# Mutational analysis of a nanobody designed against Mpal_0722

The starting design was a 125-residue nanobody directed at a mostly helical surface of the UPF0305 protein Mpal_0722 from Methanomicrobiales. All structures and outcomes described here were predicted computationally, not measured by experiment.

Target sequence: MNGSDLLLRIQSDLEEISGYTSRIAVEIPLRSEEPSTIISRLAVYNYQTYLEIRSLSGIAPDFEIDEKRLGQMYSVLAHYLDRYAPGNEDLHCYVTAISIYLTFIAHKPLHPPGSFSEEIQIVRRGSLYYCSGRRKFIRDNPSLCRFCVCQPA

Starting nanobody: QVQLQESGGGLVQAGGSLRLSCAASGRAFDIRGMGWFRQAPGKEREFVAAIRWIGGSTKYVDSVKGRFTISRDNSKNTVYLEMNSLKPEDTAVYYCGAIESFKANLGLEEEYNYWGQGTQVTVSS

Predicted structure:
């Protein structure tokens, strides 16, 4: 499959949870005016990414998607979300779609660039991203760091 | 286009166990859920069990709860139905189905986009 096939699938998934994303659209502006937590910063980044996905025409660069790696990431995301957000199917769909887009289409980090937290700082140098937290958090069980585009810093 | 291939059917004595498998091929990344239906002779096809590809939630018909377990392996595009404490009334052709819609009702036959050929399960007394 190619990037456009994957983008259309992601867009279709997100359309199916429009009730959820409508609630997010109300809540996120309030968080972005007073962001005080790591969770709020991540929520803002994910919503900005959602708006980016919604702005696309369904055409992405014509490159081949590694389907084995895609399937592995779906599996790890399922375990990750079951641990940290059990039972919230709409959130699972939302985070999964955004994470897959960031990794396979946009080639952007799973966390917002800059000073995300005391332990996670992401710096862009040219076309590459470097994450100070990768060496530590890649050891978590489960961990999404193995799929994140960031290099160790 | 998604192709589904069932396996693991056969003849078993009442109280026995079987494990059905269904492997998806082709455009398997379009799958958002998979399930099992069964059809006994002279009856309509009925829902048995299903699982979502994202989130992993499951649904079972009441008559199999506690006896059947559905599971998935996303890296192999495969769903499994582990059937324990089998009864003669479980005798049927078991069909694997796949859904492309994340929000589809897993228990409704009309929601399924793709079907396998079916595998016979026969439970003798």
């Amino acid at each position: 499959m190619n990037g456009s096939d994957l983008l259309l699938r992601i867009q279709s998934d997100l359309e199916e949870i429009s009730g959820y994303t409508s609630r997010i659209a109300v809540e996120i502006p309030l968080r972005s005016e007073e962001p005080s937590t790591i969770i709020s910063r991540l929520a803002v980044y994910n919503y900005q990414t959602y708006l980016e996905i919604r702005s696309l025409s369904g055409i992405a660069p014509d490159f081949e998607i590694d389907e084995k790696r895609l399937g592995q990431m779906y599996s790890v995301l399922a375990h990750y979300l079951d641990r940290y957000a059990p039972g919230n199917e709409d959130l699972h769909c939302y985070v999964t779609a955004i994470s897959i887009y960031l990794t396979f289409i946009a080639h952007k980090p799973l966390h917002p660039p800059g000073s995300f937290s005391e332990e996670i700082q992401i710096v862009r140098r040219g076309s590459l991203y470097y994450c100070s937290g990768r060496r530590k958090f890649i050891r978590d069980n489960p961990s999404l760091c193995r799929f994140c585009v960031c290099q160790p810093a | 286009q998604v192709q589904l291939q069932e396996s693991g059917g056969g003849l078993v004595q009442a109280g026995g166990s079987l494990r059905l498998s269904c492997a998806a091929s082709g455009r398997a990344f379009d799958i958002r859920g998979m399930g099992w239906f069964r059809q006994a002779p002279g009856k309509e096809r009925e829902f048995v069990a299903a699982i979502r590809w994202i989130g992993g939630s499951t649904k079972y018909v009441d008559s199999v709860k506690g006896r059947f377990t559905i599971s998935r392996d996303n890296s192999k595009n495969t769903v499994y139905l582990e059937m324990n404490s089998l009864k003669p009334e479980d005798t049927a052709v078991y069909y694997c189905g796949a859904i492309e819609s994340f929000k589809a009702n897993l228990g409704l036959e009309e929601e399924y986009n793709y079907w396998g050929q079916g595998t016979q399960v026969t439970v003798s007394s």

Residues are numbered sequentially along each chain, without an antibody numbering scheme. In CDR1, F29 packed on target M1 and L70, while R32 formed a salt bridge with target D13 and lay against the like-charged R9. In CDR2, R52 and S57 engaged target E89, and I54 rested on target Y74 and H92. CDR3 reached target R9 through E100, and its residues S101, F102 and K103 gathered around target E16.

Every mutation was in the nanobody. Each candidate was made from, and compared with, the best design so far, called the template.

1. The mutation N105D placed a negative charge at a CDR3 position that had no stable contact with the target. The modelled interface was essentially unchanged, and the template was retained. The aspartate also lacked a partner, which probably explained why the change made so little difference.

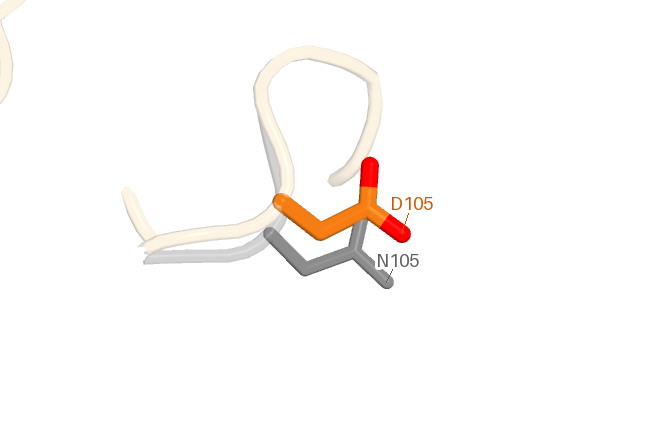
N105D, with no target residue near enough to be drawn; close-ups show old side chains in gray, new ones in orange and target residues in blue. Each close-up shows one of several predicted models, with close polar atoms joined by dashes; a bond that most other predictions lack is treated as absent in the text.

2. S57D in CDR2 was combined with E100L in CDR3. The serine had hydrogen-bonded to target E89, and the glutamate had shared a backbone hydrogen bond with target R9. The calculation had no clear preference, so neither mutation was kept. D57 lay against the like-charged E89, L100 lost its hold on the target, and framework N74 gained a contact with target G71. The lost bonds apparently mattered little or were offset.

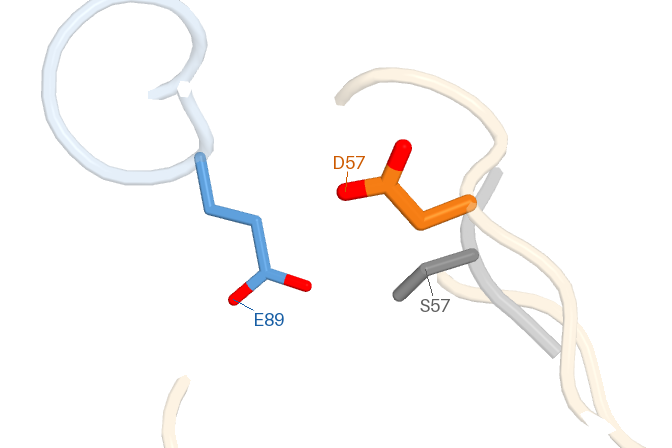
S57D beside target E89.

3. F102R replaced a CDR3 ring that packed on target I17, E89 and C93 and made a backbone hydrogen bond to E16. The candidate was expected neither to help nor to hurt, and it was set aside. Arginine preserved the backbone bond and the packing on I17 and C93, adding salt bridges to target E89 and D90. Nanobody F29 and I54 gained packing, but K103 lost its backbone bond to E16, so gains and losses may have cancelled.

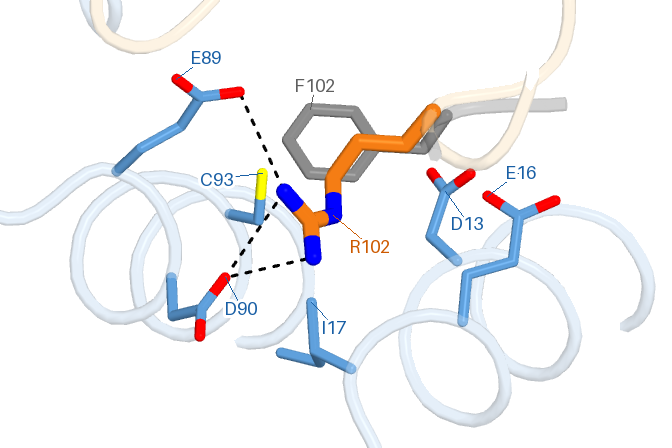
F102R among target D13, E16, I17, E89, D90 and C93.

4. R27I in CDR1 and R52Y in CDR2 removed arginines that had, respectively, grazed target D5 and formed a salt bridge with target E89. The modelled interface deteriorated sharply, and the pair was dropped. No reliable pose emerged. Loss of positive charge facing an acidic surface was a plausible cause, but neither mutation was tested alone.

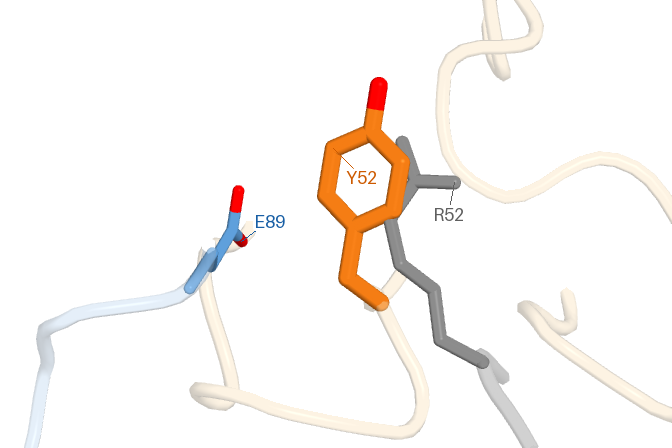
R52Y beside target E89.

5. This candidate carried S101G and L108P, both in CDR3. S101 had hydrogen-bonded to target E16, whereas L108 had no lasting contact. The calculation strongly disfavored the pair, and the template stood. The nanobody could not be placed with confidence. Glycine lacks the serine hydroxyl and loosens a backbone, while proline restricts it, so either could have disturbed the loop.

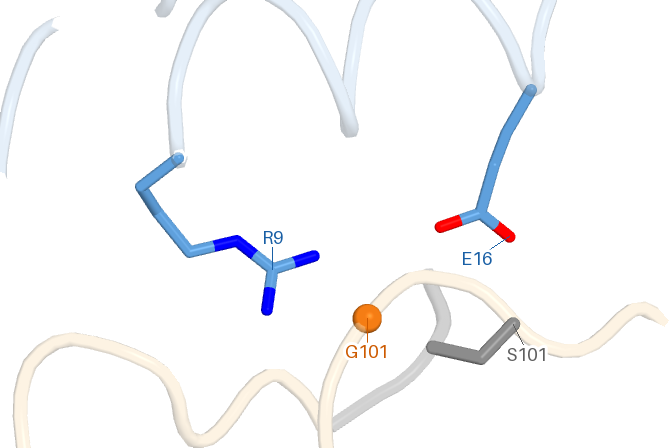
S101G near target R9 and E16, with the variant laid onto the template's pose.

6. K103T was paired with E109L in CDR3. The lysine had packed on target E16, made a backbone hydrogen bond to it and formed a salt bridge with D90; E109 had no regular partner. These mutations were expected to hurt badly and were discarded. No dependable pose was found. A short, neutral threonine could not replace the salt bridge, although E109L may also have contributed.

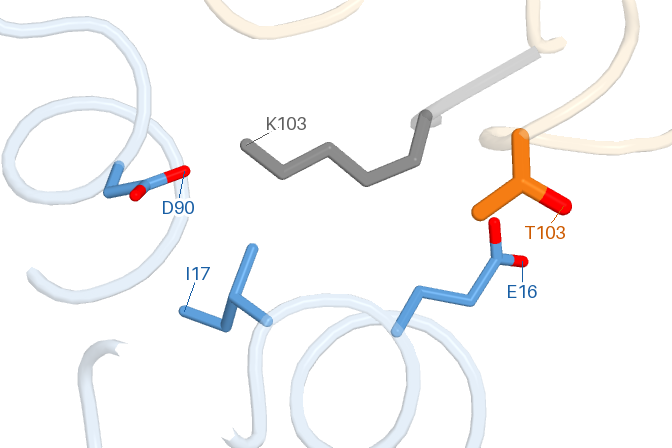
K103T near target E16, I17 and D90.

7. F102K put lysine in place of the ring lying on target I17, E89 and C93. The modelled interface became much worse, and phenylalanine stayed. The pose was too uncertain to yield contacts. Since arginine had been tolerated, positive charge alone was an unlikely cause; perhaps its flat guanidinium group imitated a ring in a way that lysine could not.

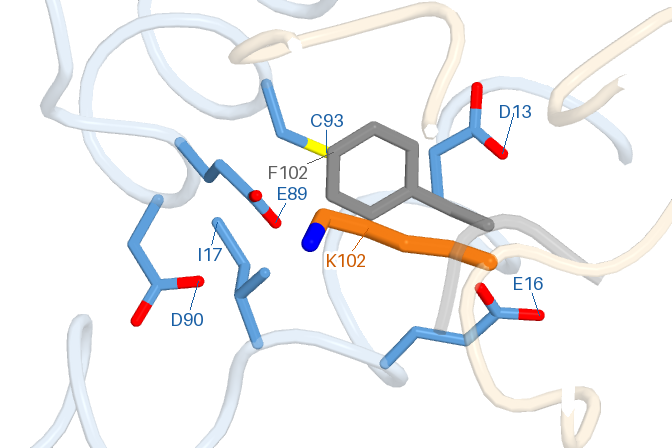
F102K among target D13, E16, I17, E89, D90 and C93.

8. K103Y exchanged the lysine that engaged target E16 and D90 for an aromatic residue. It was heavily disfavored by the calculation and was not adopted. No convincing pose remained. This single mutation showed that the position was sensitive, presumably because a bulky, neutral ring was a poor substitute for a flexible cation between acidic residues.

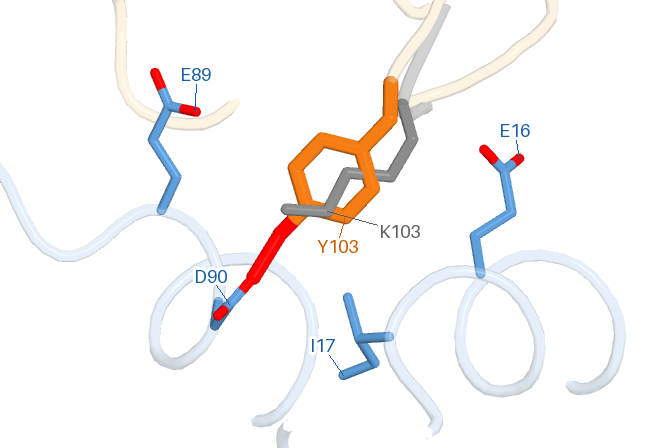
K103Y near target E16, I17, E89 and D90.

9. D30W enlarged a CDR1 residue that had only brushed target R9. The modelled interface improved, and this candidate became the template. W30 packed on target M1, R9 and Y74 and made a backbone hydrogen bond to R9. The broad indole probably covered surface that aspartate had left unused, and such rings suit both arginine and nonpolar neighbors. Nanobody R27 and E100 gained salt bridges to target E67 and R9, respectively, while F29 reached target G71 and R32 stopped packing on R9.

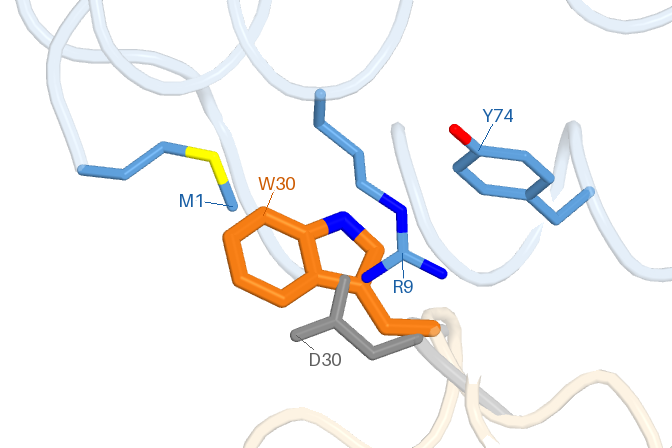
D30W with target M1, R9 and Y74, the D30 nanobody being laid onto the pose of the W30 variant.

10. F102R was tried on the W30 template, where the ring packed on target D13 and C93 and the backbone still bonded to E16. This time the calculation disfavored it, and F102 remained. Arginine again formed salt bridges with target E89 and D90, but nanobody K103 lost both its bridge to D90 and its backbone bond to E16. The neighboring cations may have competed for D90, at a cost that small gains by W30 and I54 did not repay.

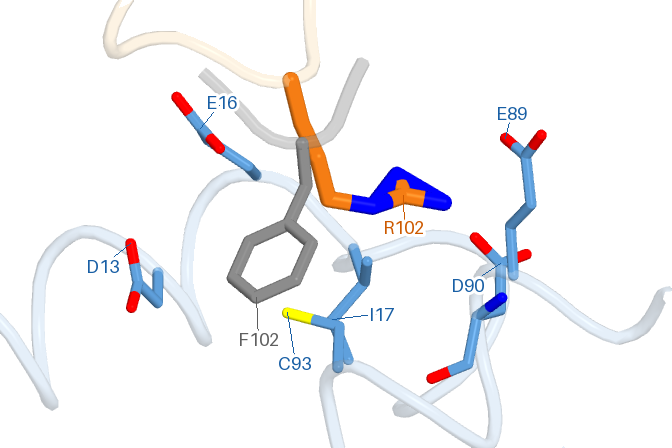
F102R on the W30 template, with target D13, E16, I17, E89, D90 and C93.

11. W53R altered a CDR2 residue with no persistent target contact. The modelled interface held level, so the template was unchanged. Arginine found no steady partner either, suggesting that this position contributed little directly.

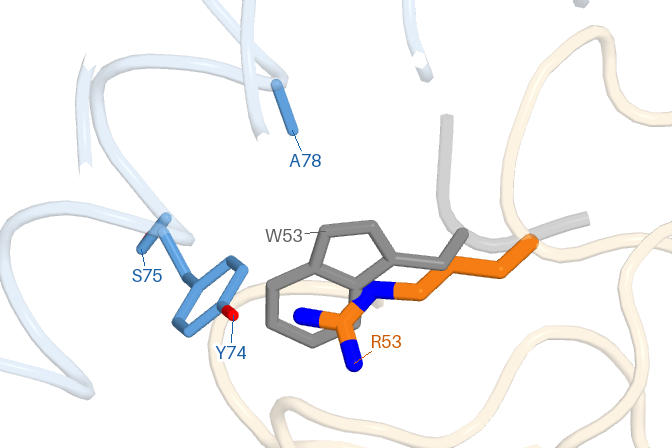
W53R near target Y74, S75 and A78.

12. R27Y and F29Y were introduced together in CDR1. R27 had formed a salt bridge with target E67, and F29 had nestled among target M1, E67, L70, G71 and Y74. The pair was expected to hurt and was left behind. Y27 merely packed on E67, while Y29 kept the ring's contacts except that with E67. Either the lost charge pair or the added hydroxyl at position 29 could have been responsible.

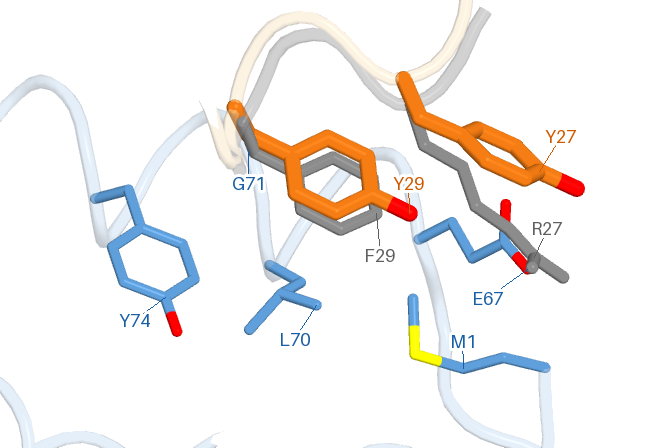
R27Y and F29Y with target M1, E67, L70, G71 and Y74.

13. E100A shortened the CDR3 residue that held target R9 through both a salt bridge and a backbone hydrogen bond. The calculation was indifferent, and E100 was retained. Alanine kept the backbone bond and lost the bridge, which therefore seemed dispensable.

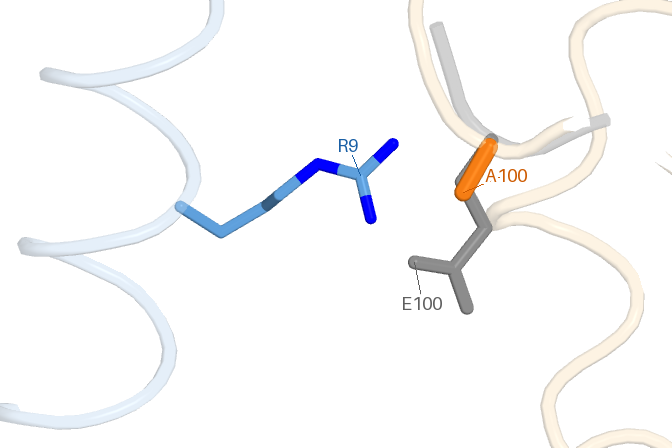
E100A beside target R9.

14. I54N in CDR2 accompanied F102Y in CDR3. I54 had packed on target H92, and F102 on target D13 and C93, with its backbone bond to E16. The calculation favored this candidate, and both mutations entered the template. N54 packed on target E89 and H92 and hydrogen-bonded to the E89 backbone. Y102 preserved the phenylalanine's contacts, and W30 additionally reached target L6. The new hydrogen bond offered a likely explanation, but the credit could not be assigned to either mutation alone.

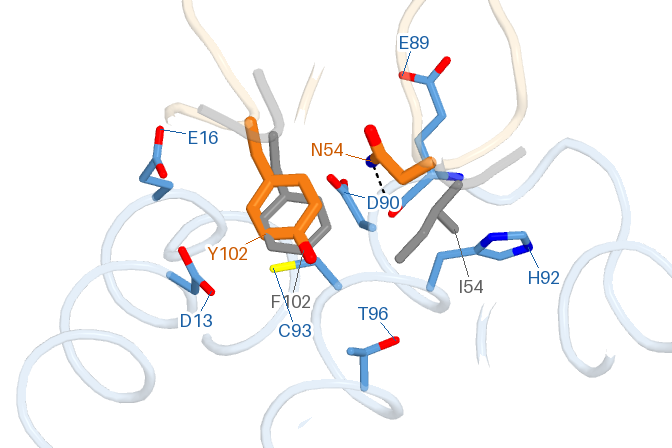
I54N and F102Y with target D13, E16, E89, D90, H92, C93 and T96.

15. Y102L and K103N changed adjacent CDR3 residues: the ring on target D13 and C93, and the lysine engaging target E16 and D90. The modelled interface deteriorated, and neither was carried forward. L102 maintained the packing and added E16, and N103 gained a hydrogen bond to the E16 backbone. However, the D90 salt bridge disappeared, and W30 lost contact with target Y74. The result fitted a preference for lysine at 103, although removal of the ring may also have mattered.

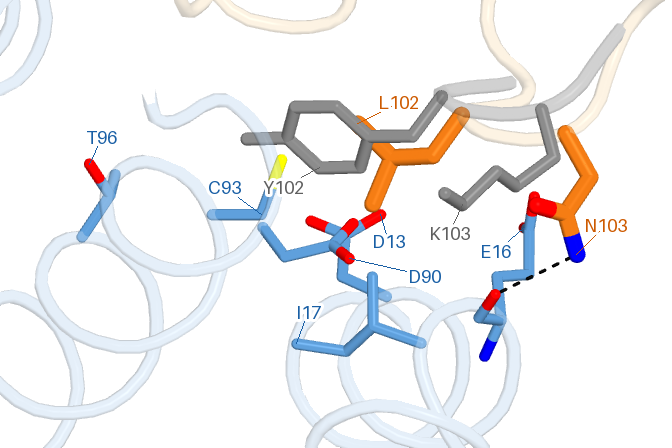
Y102L and K103N with target D13, E16, I17, D90, C93 and T96.

16. F29I substituted a branched aliphatic side chain for the CDR1 ring among target M1, E67, L70, G71 and Y74. It was disfavored by the calculation, and the template stood. Isoleucine touched only L70, so hydrophobicity seemed insufficient without the ring's reach and flat shape.

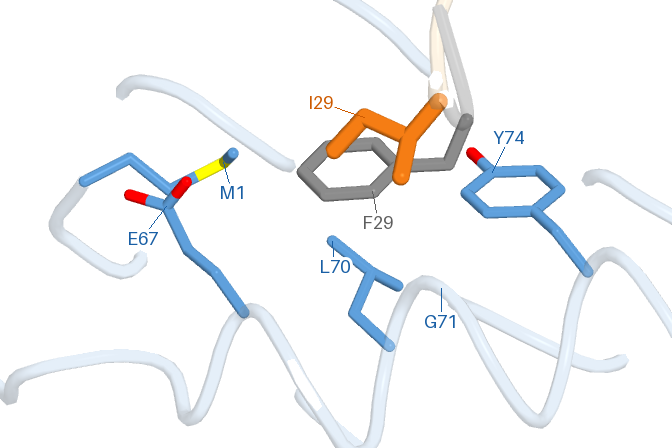
F29I with target M1, E67, L70, G71 and Y74.

17. F29R placed a long cation in the same site, where phenylalanine spanned target M1, E67, L70, G71 and Y74. This mutation was expected to hurt severely and was rejected. Arginine formed a salt bridge with E67 and packed on L70 and Y74, but lost M1 and G71. The bridge probably could not compensate for putting a charge in a largely nonpolar site.

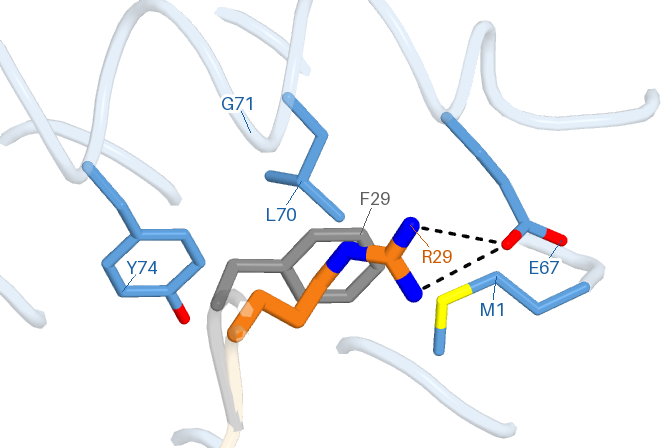
F29R with target M1, E67, L70, G71 and Y74.

The best design was candidate 14, carrying D30W, I54N and F102Y. The calculation favored it greatly over the starting design, although confidence in its predicted interface was only moderate.

Final nanobody: QVQLQESGGGLVQAGGSLRLSCAASGRAFWIRGMGWFRQAPGKEREFVAAIRWNGGSTKYVDSVKGRFTISRDNSKNTVYLEMNSLKPEDTAVYYCGAIESYKANLGLEEEYNYWGQGTQVTVSS

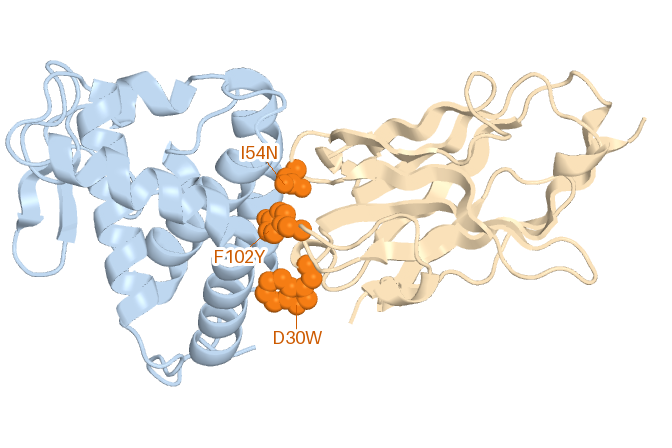
The whole final complex, with the target in pale blue, the nanobody in pale orange and side chains that differ from the start as orange spheres.

Against this target, the predictions favored aromatic packing by CDR1: phenylalanine at 29 against target M1, L70, G71 and Y74, and tryptophan at 30 against target M1, L6, R9 and Y74. In CDR3 they favored an aromatic residue at 102 on target D13 and C93, and lysine at 103 reaching target D90, with backbone hydrogen bonds from both to target E16. Asparagine at 54, bonded to the target E89 backbone, was favored together with tyrosine at 102. The best design also kept R27, R32 and S101 opposite target E67, D13 and E16, respectively, though their individual worth was not established. Positions 53, 100 and 105 tolerated the substitutions tried. The changes to avoid, according to the predictions, were replacing the ring at 29 with an aliphatic or charged side chain, replacing the lysine at 103, and putting a cation at 102, which was at best neutral even when it formed new salt bridges.